# Substitutions in a minibinder against a MinD-like ATPase

The target is a MinD-like ATPase from Acidimicrobiales, involved in chromosome partitioning or flagellar assembly.

Target sequence: MRAVALCSARGAPGVTTTALLVASHLDAVMVEADLSGGVVAIRYGLGREPGLVTLAAANPHEPGGWLDHAQNAGGIPVLVGPDAAETAESLWRTAGERIVGVLGRSDGTVVIDVGRIWRRPRILDVAEVVLVLARPNAEELVAASHAVATLNATNLGHRGVQVGVVLVGDGTYRPTEIGDSLGAPVLAHLPDDPTTAAHLRDGGTTSRSLARSRLSRAVAGLVDILDKPAAPVSEAVTIR

Starting binder sequence: MTLEEKEELQKELVREAAKYPVSENFKQDLVNMKYAVPYLGDRALLRQFRKIVNRYEIPKEAREKLLKIIDEAERRI

Computed backbone of the complex, before any changes:
């Protein structure tokens, strides 16, 4: 299982929009793991099942069976999560270890929409890359640095999991001024693209004309960075 | 249906399936529904059980009995 997780520490930097575009460029299944409740089923007029609830009941020894739980969201397969925070929190508390186990034994590529992170969710146990999205403003960068520190203090560093920062839109600080000061490299700087964001928020398809948008092209560049074998590899420090 | 009624339905299906020569995968799919039961509405739950029962090659008498249990639960909704 290849897994790229996206989260934010503060603000609303477009985690779901970015996750859909990354999933489109990776030909991946998006996992709706936002504990505040998923929005994809509502945006795209989808049922609440199949999704994470039915995946939790899936047979972990049936190869490829996990894909039967995805629904089509504008051309992107999505494992929809509960749409209410109370239900999402309950599902992850009671069945989270099982969902992680099923995904971990499966073959494929997933993009995990974590939404806002304030502690390490269990779904990150399958991640090979965790991307922290932040606008380049003081409040979001400080919150992102705390999120990066929390992620680095967990099992992720011991498994060689890459943590990176993705800057979104304009703000007080330039990428060069930030450098590695957040405790993880800045991998990309995505533009604000309110037209593309609104299109995807309104249940729009990933089309050829969408692929030409500034945001989609920037996401393609991010995906190219993630696809490079052993580069850009930070110096490996293995503490086991 | 109450949560307790949904849980009892899942357990009843597991117990009934165990009386027949069915695959371990089929039995495991019924057992694993315990993880989904708290989060599915009545009709979605019954749909998932029917999907499992109809997905596997099982004896006709087993399928008939299991579908009857599901049908009886549906009449109580």
């Amino acid at each position: 299982m290849r897994a790229v997780a996206l989260c934010s520490a503060r603000g609303a930097p477009g985690v779901t929009t970015t996750a859909l575009l990354v999933a489109s460029h990776l030909d991946a299944v998006m996992v709706e793991a936002d504990l505040s409740g998923g929005v994809v089923a509502i945006r795209y007029g989808l049922g609440r099942e199949p999704g994470l609830v039915t995946l939790a009941a899936a047979n972990p020894h049936e190869p490829g069976g996990w894909l039967d739980h995805a629904q089509n969201a504008g051309g992107i397969p999505v494992l929809v999560g509960p749409d209410a925070a109370e239900t999402a929190e309950s599902l992850w508390r009671t069945a989270g270890e099982r969902i992680v186990g099923v995904l971990g034994r499966s073959d494929g590529t997933v993009v995990i929409d974590v939404g806002r992170i304030w502690r390490r969710p269990r779904i990150l146990d399958v991640a090979e890359v965790v991307l922290v999205l932040a606008r380049p403003n003081a409040e979001e960068l400080v919150a992102a640095s705390h999120a990066v520190a929390t992620l680095n203090a967990t099992n992720l560093g011991h498994r060689g999991v890459q943590v990176g920062v993705v800057l979104v839109g304009d703000g007080t600080y330039r990428p060069t001024e930030i450098g590695d000061s957040l405790g993880a490299p800045v991998l990309a700087h995505l533009p604000d693209d309110p037209t593309t964001a609104a299109h995807l928020r309104d249940g729009g398809t990933t089309s050829r004309s969408l692929a030409r948008s500034r945001l989609s092209r920037a996401v393609a560049g991010l995906v190219d960075i993630l696809d490079k074998p052993a580069a850009p590899v930070s110096e490996a420090v293995t503490i086991r | 249906m109450t949560l307790e009624e949904k849980e009892e339905l899942q357990k009843e299906l597991v117990r009934e399936a165990a009386k027949y020569p069915v695959s371990e995968n089929f039995k495991q799919d019924l057992v694993n529904m315990k993880y989904a039961v708290p989060y599915l509405g009545d009709r979605a739950l019954l749909r998932q059980f029917r999907k499992i029962v109809n997905r596997y090659e099982i004896p006709k008498e087993a399928r008939e009995k299991l579908l009857k249990i599901i049908d009886e639960a549906e009449r109580r909704i």

Every structure and binding outcome described here is a computed prediction, not a measurement.

## Round 1

Does the binder with Tyr35 changed to Trp retain less affinity for the target than the starting design?

Prediction: No, it is expected to hold more. In the binder's second helix, Tyr35 rests against target Ala56 and Arg98. Trp keeps those contacts and also reaches target Thr94 and Ala95, so its larger ring probably covers this patch more fully. The Trp35 variant becomes the baseline, the design on which further substitutions are made.

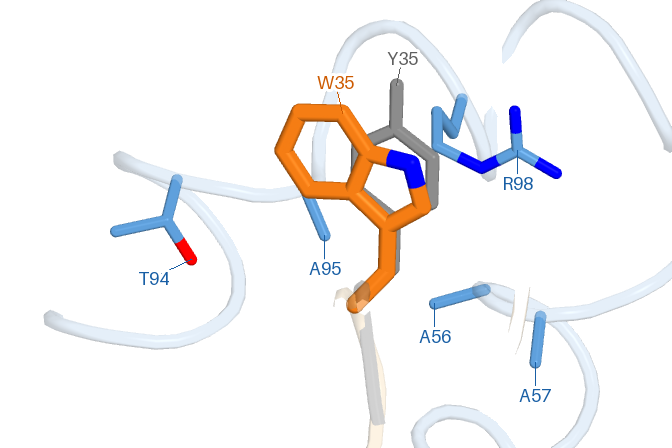
Binder Tyr35 to Trp, with the old side chain gray, the new one orange, and target Ala56, Ala57, Thr94, Ala95 and Arg98 blue. Dashes in these pictures mark polar contacts in a single prediction; some don't hold up in repeat predictions, and the text doesn't count them.

## Round 2

Consider Met33 to Tyr in the binder's second helix. Does it raise, lower or preserve binding?

Prediction: It lowers modelled binding. Met33 only grazes target Ala57, whereas Tyr settles against it. Binder Asn25 gains contacts with target Asn59 and His61, and binder Tyr56 with target Pro63, but binder Trp35 loses target Thr94 and Ala95. The bulky ring may shift the binder at the tryptophan's expense. Met33 stays.

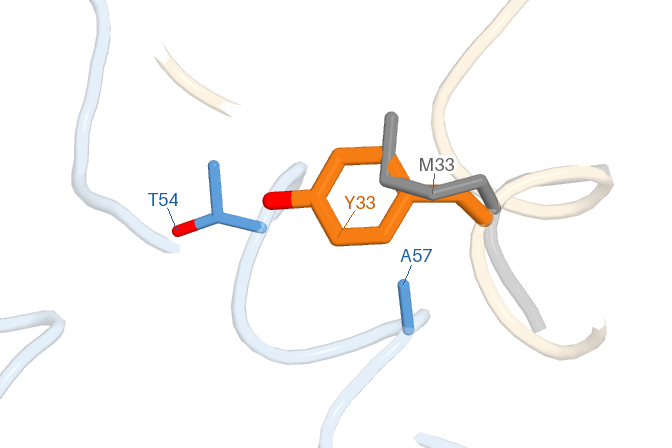
Binder Met33 to Tyr beside target Thr54 and Ala57.

## Round 3

Does Tyr39 to Phe reduce the binder's affinity for the target?

Prediction: No, computed affinity is about the same. Tyr39, in the second helix, lies against target Val53, Ser90 and Leu91 and hydrogen-bonds to Ser90 and Thr94. Phe gives up the hydrogen bonds, keeps the packing and adds target Thr87. This suggests that the ring matters more than its hydroxyl. The baseline keeps Tyr39.

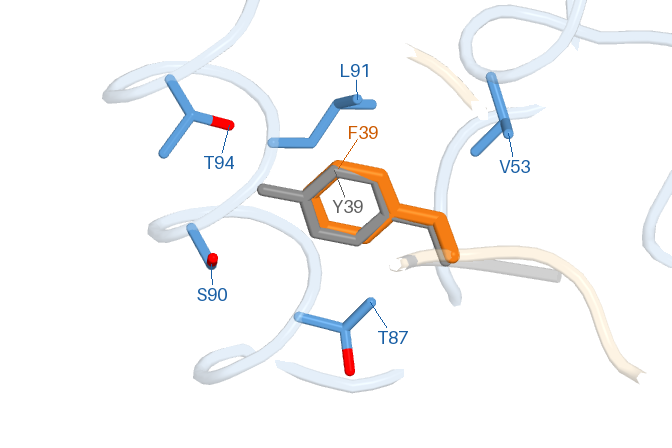
Binder Tyr39 to Phe among target Val53, Thr87, Ser90, Leu91 and Thr94.

## Round 4

Suppose binder Ala36 were changed to Ser. Would the design become a poorer binder?

Prediction: Yes, it is predicted to be far poorer. Ala36, in the second helix, sits against target Val53, and the Ser variant cannot be placed reliably on the target. A likely reason is the cost of burying a hydroxyl against a nonpolar side chain that offers no hydrogen bond. Ala36 stays.

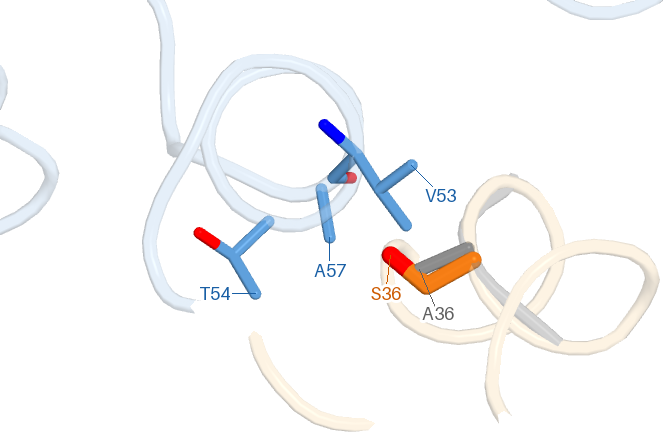
Binder Ala36 to Ser, overlaid on the baseline pose, with target Val53, Thr54 and Ala57.

## Round 5

Is binding diminished when the binder carries both Asp29 to Pro and Leu40 to Tyr?

Prediction: Yes, predicted binding is greatly diminished. Asp29, in the second helix, brushes target Asn59, while Leu40, in the following loop, leans on target Glu49 and Val53. The variant has no dependable bound arrangement. Proline could disrupt the helix, or tyrosine could crowd the interface, but their effects cannot be separated. Neither is kept.

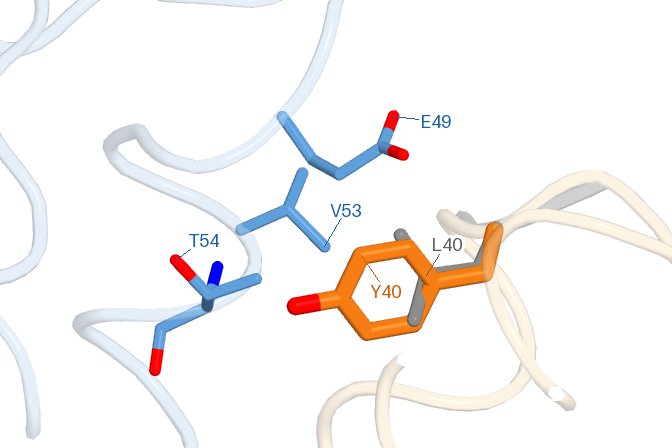
Binder Leu40 to Tyr, overlaid on the baseline pose, with target Glu49, Val53 and Thr54.

## Round 6

How would binder Tyr39 to Asn change the interaction with the target?

Prediction: It is expected to weaken it sharply. Tyr39 supplies both hydrogen bonds and a ring against target Val53, Ser90 and Leu91, and with Asn the binder's placement becomes uncertain. Since Phe is tolerated, the probable loss is nonpolar surface, which a short amide cannot replace. The baseline is unchanged.

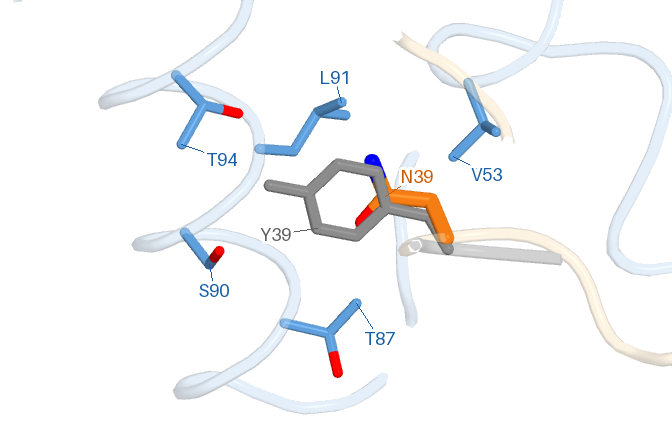
Binder Tyr39 to Asn, overlaid on the baseline pose, with target Val53, Ser90, Leu91 and Thr94.

## Round 7

Does the binder with Met33 changed to Gln retain less affinity than the baseline?

Prediction: No, its modelled affinity is much higher. Gln, like Met, only skims target Ala57, so the local contact does not explain the gain. Elsewhere, the backbone of binder Asn25 now hydrogen-bonds to target Asn59, binder Asp29 rests against that same residue, and binder Arg55 forms a salt bridge with target Asp68. The benefit may be an indirect one on how the binder sits. Gln33 joins Trp35 in the baseline.

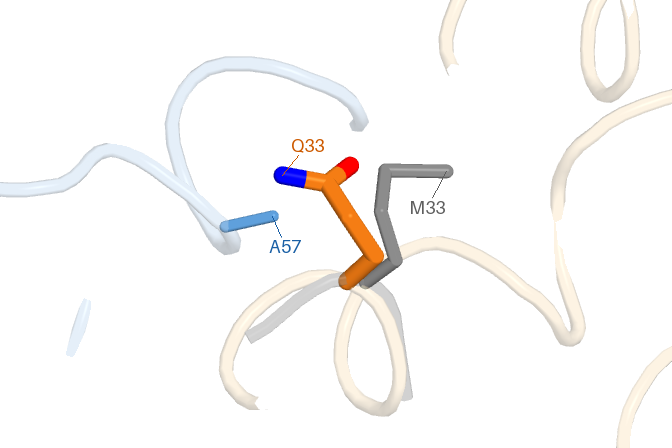
Binder Met33 to Gln beside target Ala57.

## Round 8

Consider binder Asn25 to Leu together with Gln48 to Met. Does the pair raise, lower or preserve binding?

Prediction: It lowers computed binding greatly. In the second helix, Leu25 keeps the backbone hydrogen bond to target Asn59 and adds contact with target His61. In the third, Gln48 lies against target Thr54, but Met finds no lasting partner. Binder Asp29 also loses its packing with target Asn59, and binder Arg55 its salt bridge with target Asp68. These losses may outweigh the gain, though either substitution could be responsible. Both are dropped.

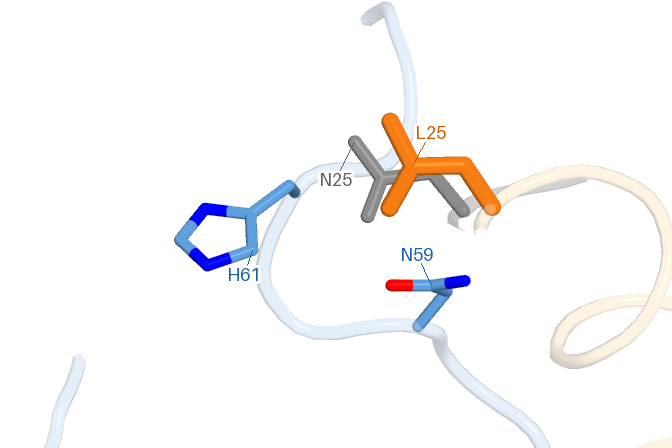
Binder Asn25 to Leu beside target Asn59 and His61.

## Round 9

Do Tyr39 to Phe and Ala44 to Gly together reduce the binder's affinity?

Prediction: No, they leave predicted affinity about as it is. Phe39 again sheds the hydrogen bonds while staying against target Val53, Ser90 and Leu91. Ala44, in the third helix, rests on target Glu49, which Gly hardly reaches. That methyl contact seems dispensable, at least alongside Phe39. Neither substitution is carried forward.

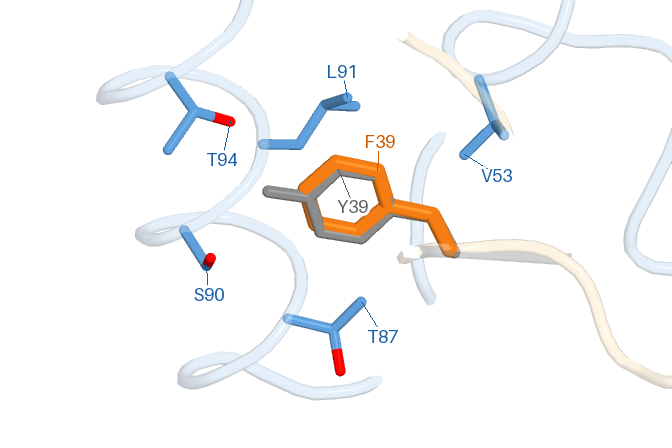
Binder Tyr39 to Phe among target Val53, Thr87, Ser90, Leu91 and Thr94.

## Round 10

Suppose Tyr39 to Asn were made now that the binder carries Gln33. Would it become a poorer binder?

Prediction: Yes, it is modelled as a much poorer one. As in round 6, no trustworthy complex emerges once the ring against target Val53, Ser90 and Leu91 is gone. Gln33 apparently cannot compensate. The baseline stands.

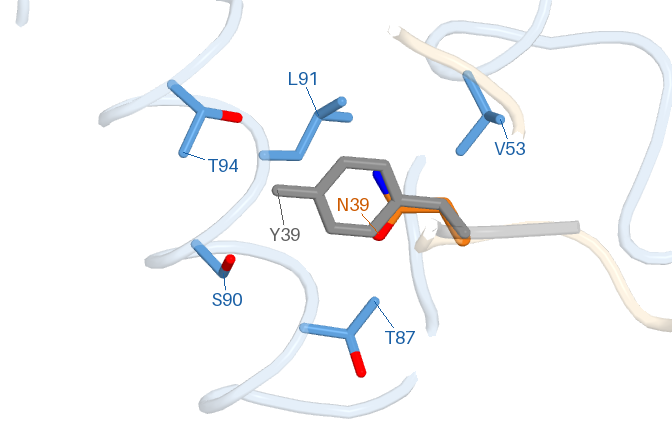
Binder Tyr39 to Asn, overlaid on the baseline pose, with target Val53, Ser90, Leu91 and Thr94.

## Round 11

Is binding diminished when the binder carries Asp29 to Ser and Tyr39 to Phe?

Prediction: No, predicted binding is enhanced. Asp29 contacts target Asn59 but lies near target Glu62, another negative charge. Ser removes that pairing and only brushes Asn59. Phe39 keeps the ring's packing without the hydrogen bonds. Binder Lys51 gains a salt bridge with target Asp68, and binder Tyr56 meets target Glu62.

Relief of repulsion is plausible, since Phe39 made little difference earlier, but Ser29 is not tested alone. Pro29 also removed the charge in round 5, where helix strain or Tyr40 may have masked any benefit. Both Ser29 and Phe39 enter the baseline.

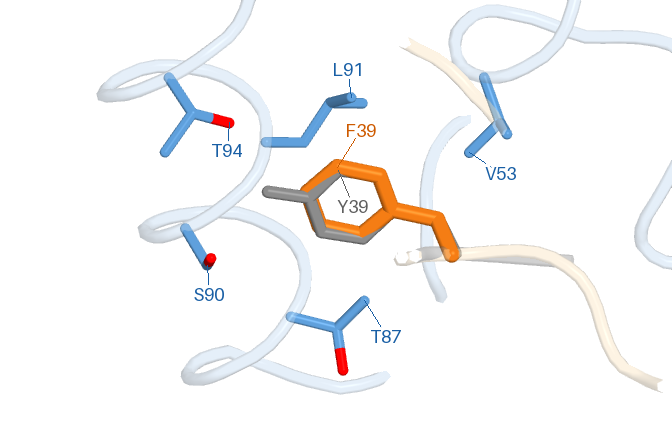
Binder Tyr39 to Phe among target Val53, Thr87, Ser90, Leu91 and Thr94.

## Round 12

How would binder Phe39 to Asp, with Ala44 to Ser, change the interaction?

Prediction: The pair is expected to weaken it severely. Phe39 covers target Val53, Ser90 and Leu91, and Ala44 meets target Glu49, but the variant finds no convincing position. A carboxylate should suit this largely nonpolar patch poorly, in keeping with the Asn39 results, though Ser44 may contribute. Neither is kept.

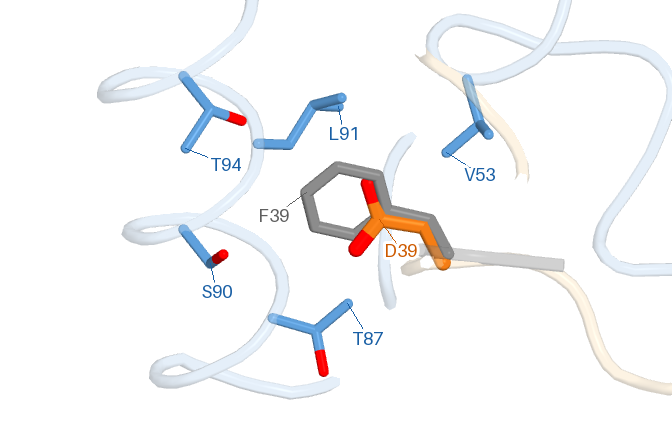
Binder Phe39 to Asp among target Val53, Thr87, Ser90, Leu91 and Thr94.

## Round 13

Does the binder with Ala36 to Val and Leu40 to Arg retain less affinity than the baseline?

Prediction: Yes, it is computed to retain far less. Both original residues press against target Val53, and Leu40 also meets target Glu49. The variant's placement is too uncertain to assign contacts. Branched Val may not fit where Ala does, and Arg may bring charge onto a nonpolar surface, despite the nearby glutamate. Ala36 and Leu40 stay.

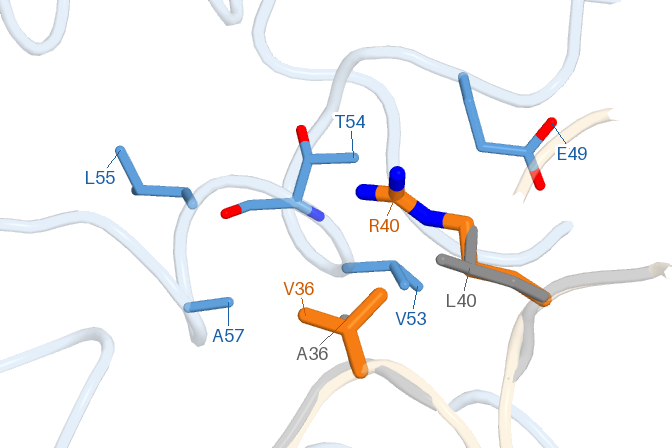
Binder Leu40 to Arg and Ala36 to Val, overlaid on the baseline pose, with target Glu49, Val53, Thr54, Leu55 and Ala57.

## Round 14

Consider binder Phe39 to Trp. Does it raise, lower or preserve binding?

Prediction: It lowers modelled binding steeply. Trp touches target Val53, Ser90 and Leu91 just as Phe does, so the local contacts do not explain the drop. Binder Trp35 gains target Ala57, while binder Lys51 loses its salt bridge with target Asp68. The larger ring may unsettle a site better sized for Phe or Tyr. Phe39 stays.

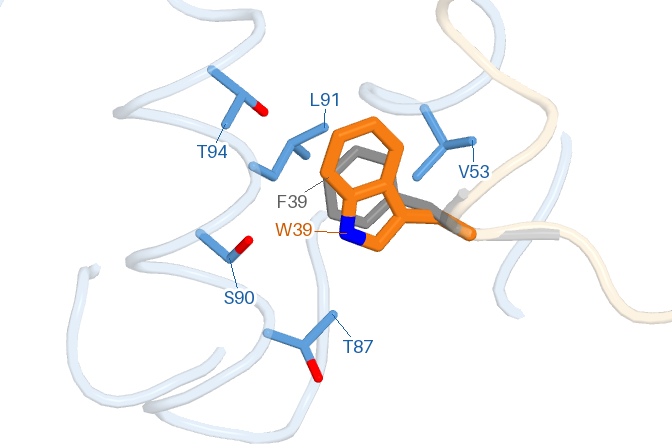
Binder Phe39 to Trp among target Val53, Thr87, Ser90, Leu91 and Thr94.

## Round 15

Does Arg47 to Lys reduce the binder's affinity?

Prediction: No, expected affinity is essentially unchanged. Arg47, in the third helix, has only a glancing contact with target Glu49, and Lys has no persistent one. Binder Arg55 loses its hydrogen bond to the backbone of target Pro63, at little apparent cost. The substitution is probably tolerated because it keeps the charge at a marginal position. The baseline keeps Arg47.

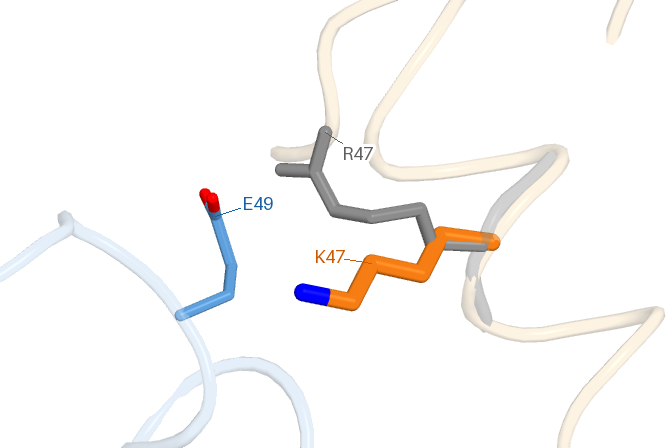
Binder Arg47 to Lys beside target Glu49.

## Round 16

Suppose binder Arg75 were changed to Lys. Would the design become a poorer binder?

Prediction: No, it is predicted to be about as good as before. Position 75 lies in the fourth helix, where neither side chain engages the target, so exchanging one positive residue for another presumably matters little. Arg75 stays.

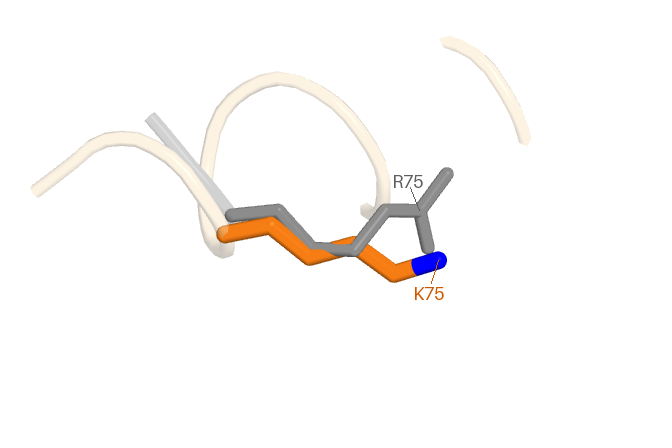
Binder Arg75 to Lys, with no target residue near enough to draw.

## Round 17

Is binding diminished when the binder carries Asn32 to Arg and Arg55 to Lys?

Prediction: Yes, computed binding is greatly diminished. Asn32, in the second helix, rests on target Ala57 and hydrogen-bonds to the backbone of Ala58. Arg loses that bond and lies against target Ala58 and Asn59. In the third helix, Lys55 keeps the contacts of Arg55 with target Pro63 and Asp68, and adds packing and a salt bridge with target Glu62.

Binder Asn25, however, loses a hydrogen bond to target Asn59 and its hold on target His61. The long Arg32 may disturb the fit along this target loop, but neither substitution is tested alone. Both are dropped.

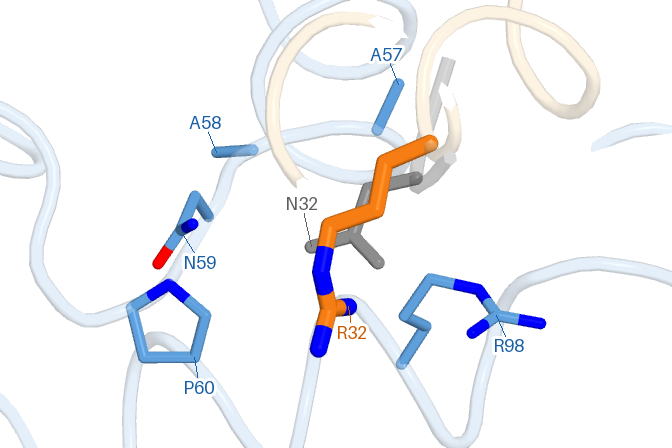
Binder Asn32 to Arg beside target Ala57, Ala58, Asn59, Pro60 and Arg98.

## The resulting design

The best design is the baseline from round 11, carrying Asp29 to Ser, Met33 to Gln, Tyr35 to Trp and Tyr39 to Phe. It is predicted to bind far better than the start, and its interface is modelled with confidence.

Final binder sequence: MTLEEKEELQKELVREAAKYPVSENFKQSLVNQKWAVPFLGDRALLRQFRKIVNRYEIPKEAREKLLKIIDEAERRI

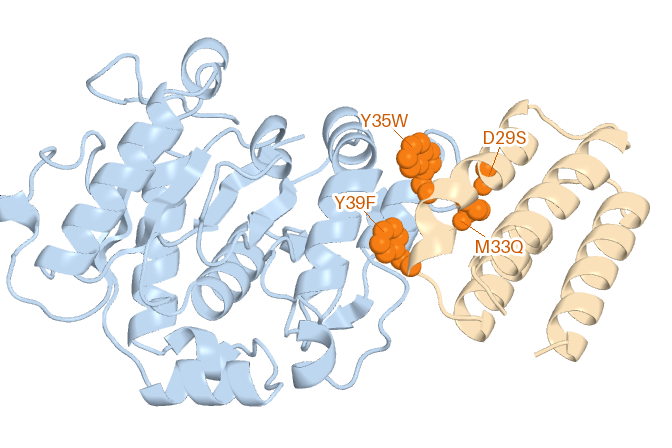
The final complex, with the target pale blue, the binder pale orange and side chains that differ from the start as orange spheres.

## What this target wants from a binder

The predictions favor a nonpolar core around target Val53, supplied by the binder's second helix and the following loop. It is best served by a small Ala at 36, a Phe or Tyr ring at 39 that also meets target Ser90 and Leu91, and probably Leu at 40. Beside it, Trp at 35 spans target Ala56, Ala95 and Arg98.

Around that core, the favored design is mostly polar. Binder Asn25 and Asn32 hydrogen-bond along the target loop from Ala58 to His61, and binder Lys51 and Arg55 pair with target Asp68. Binder Gln48 meets target Thr54, and binder Tyr56 meets target Glu62 and Pro63. None of these binder positions is tested singly. Gln is favored at 33, and a neutral Ser at 29 may help near target Glu62.

The predictions argue against Ser at 36, Tyr at 33, and either a short polar residue or a bulky Trp at 39. Paired substitutions also suggest caution with Pro at 29, Arg at 32, Val at 36, Tyr or Arg at 40, and nonpolar replacements at 25 and 48. A new local contact can come with losses elsewhere, so judge each substitution across the whole interface.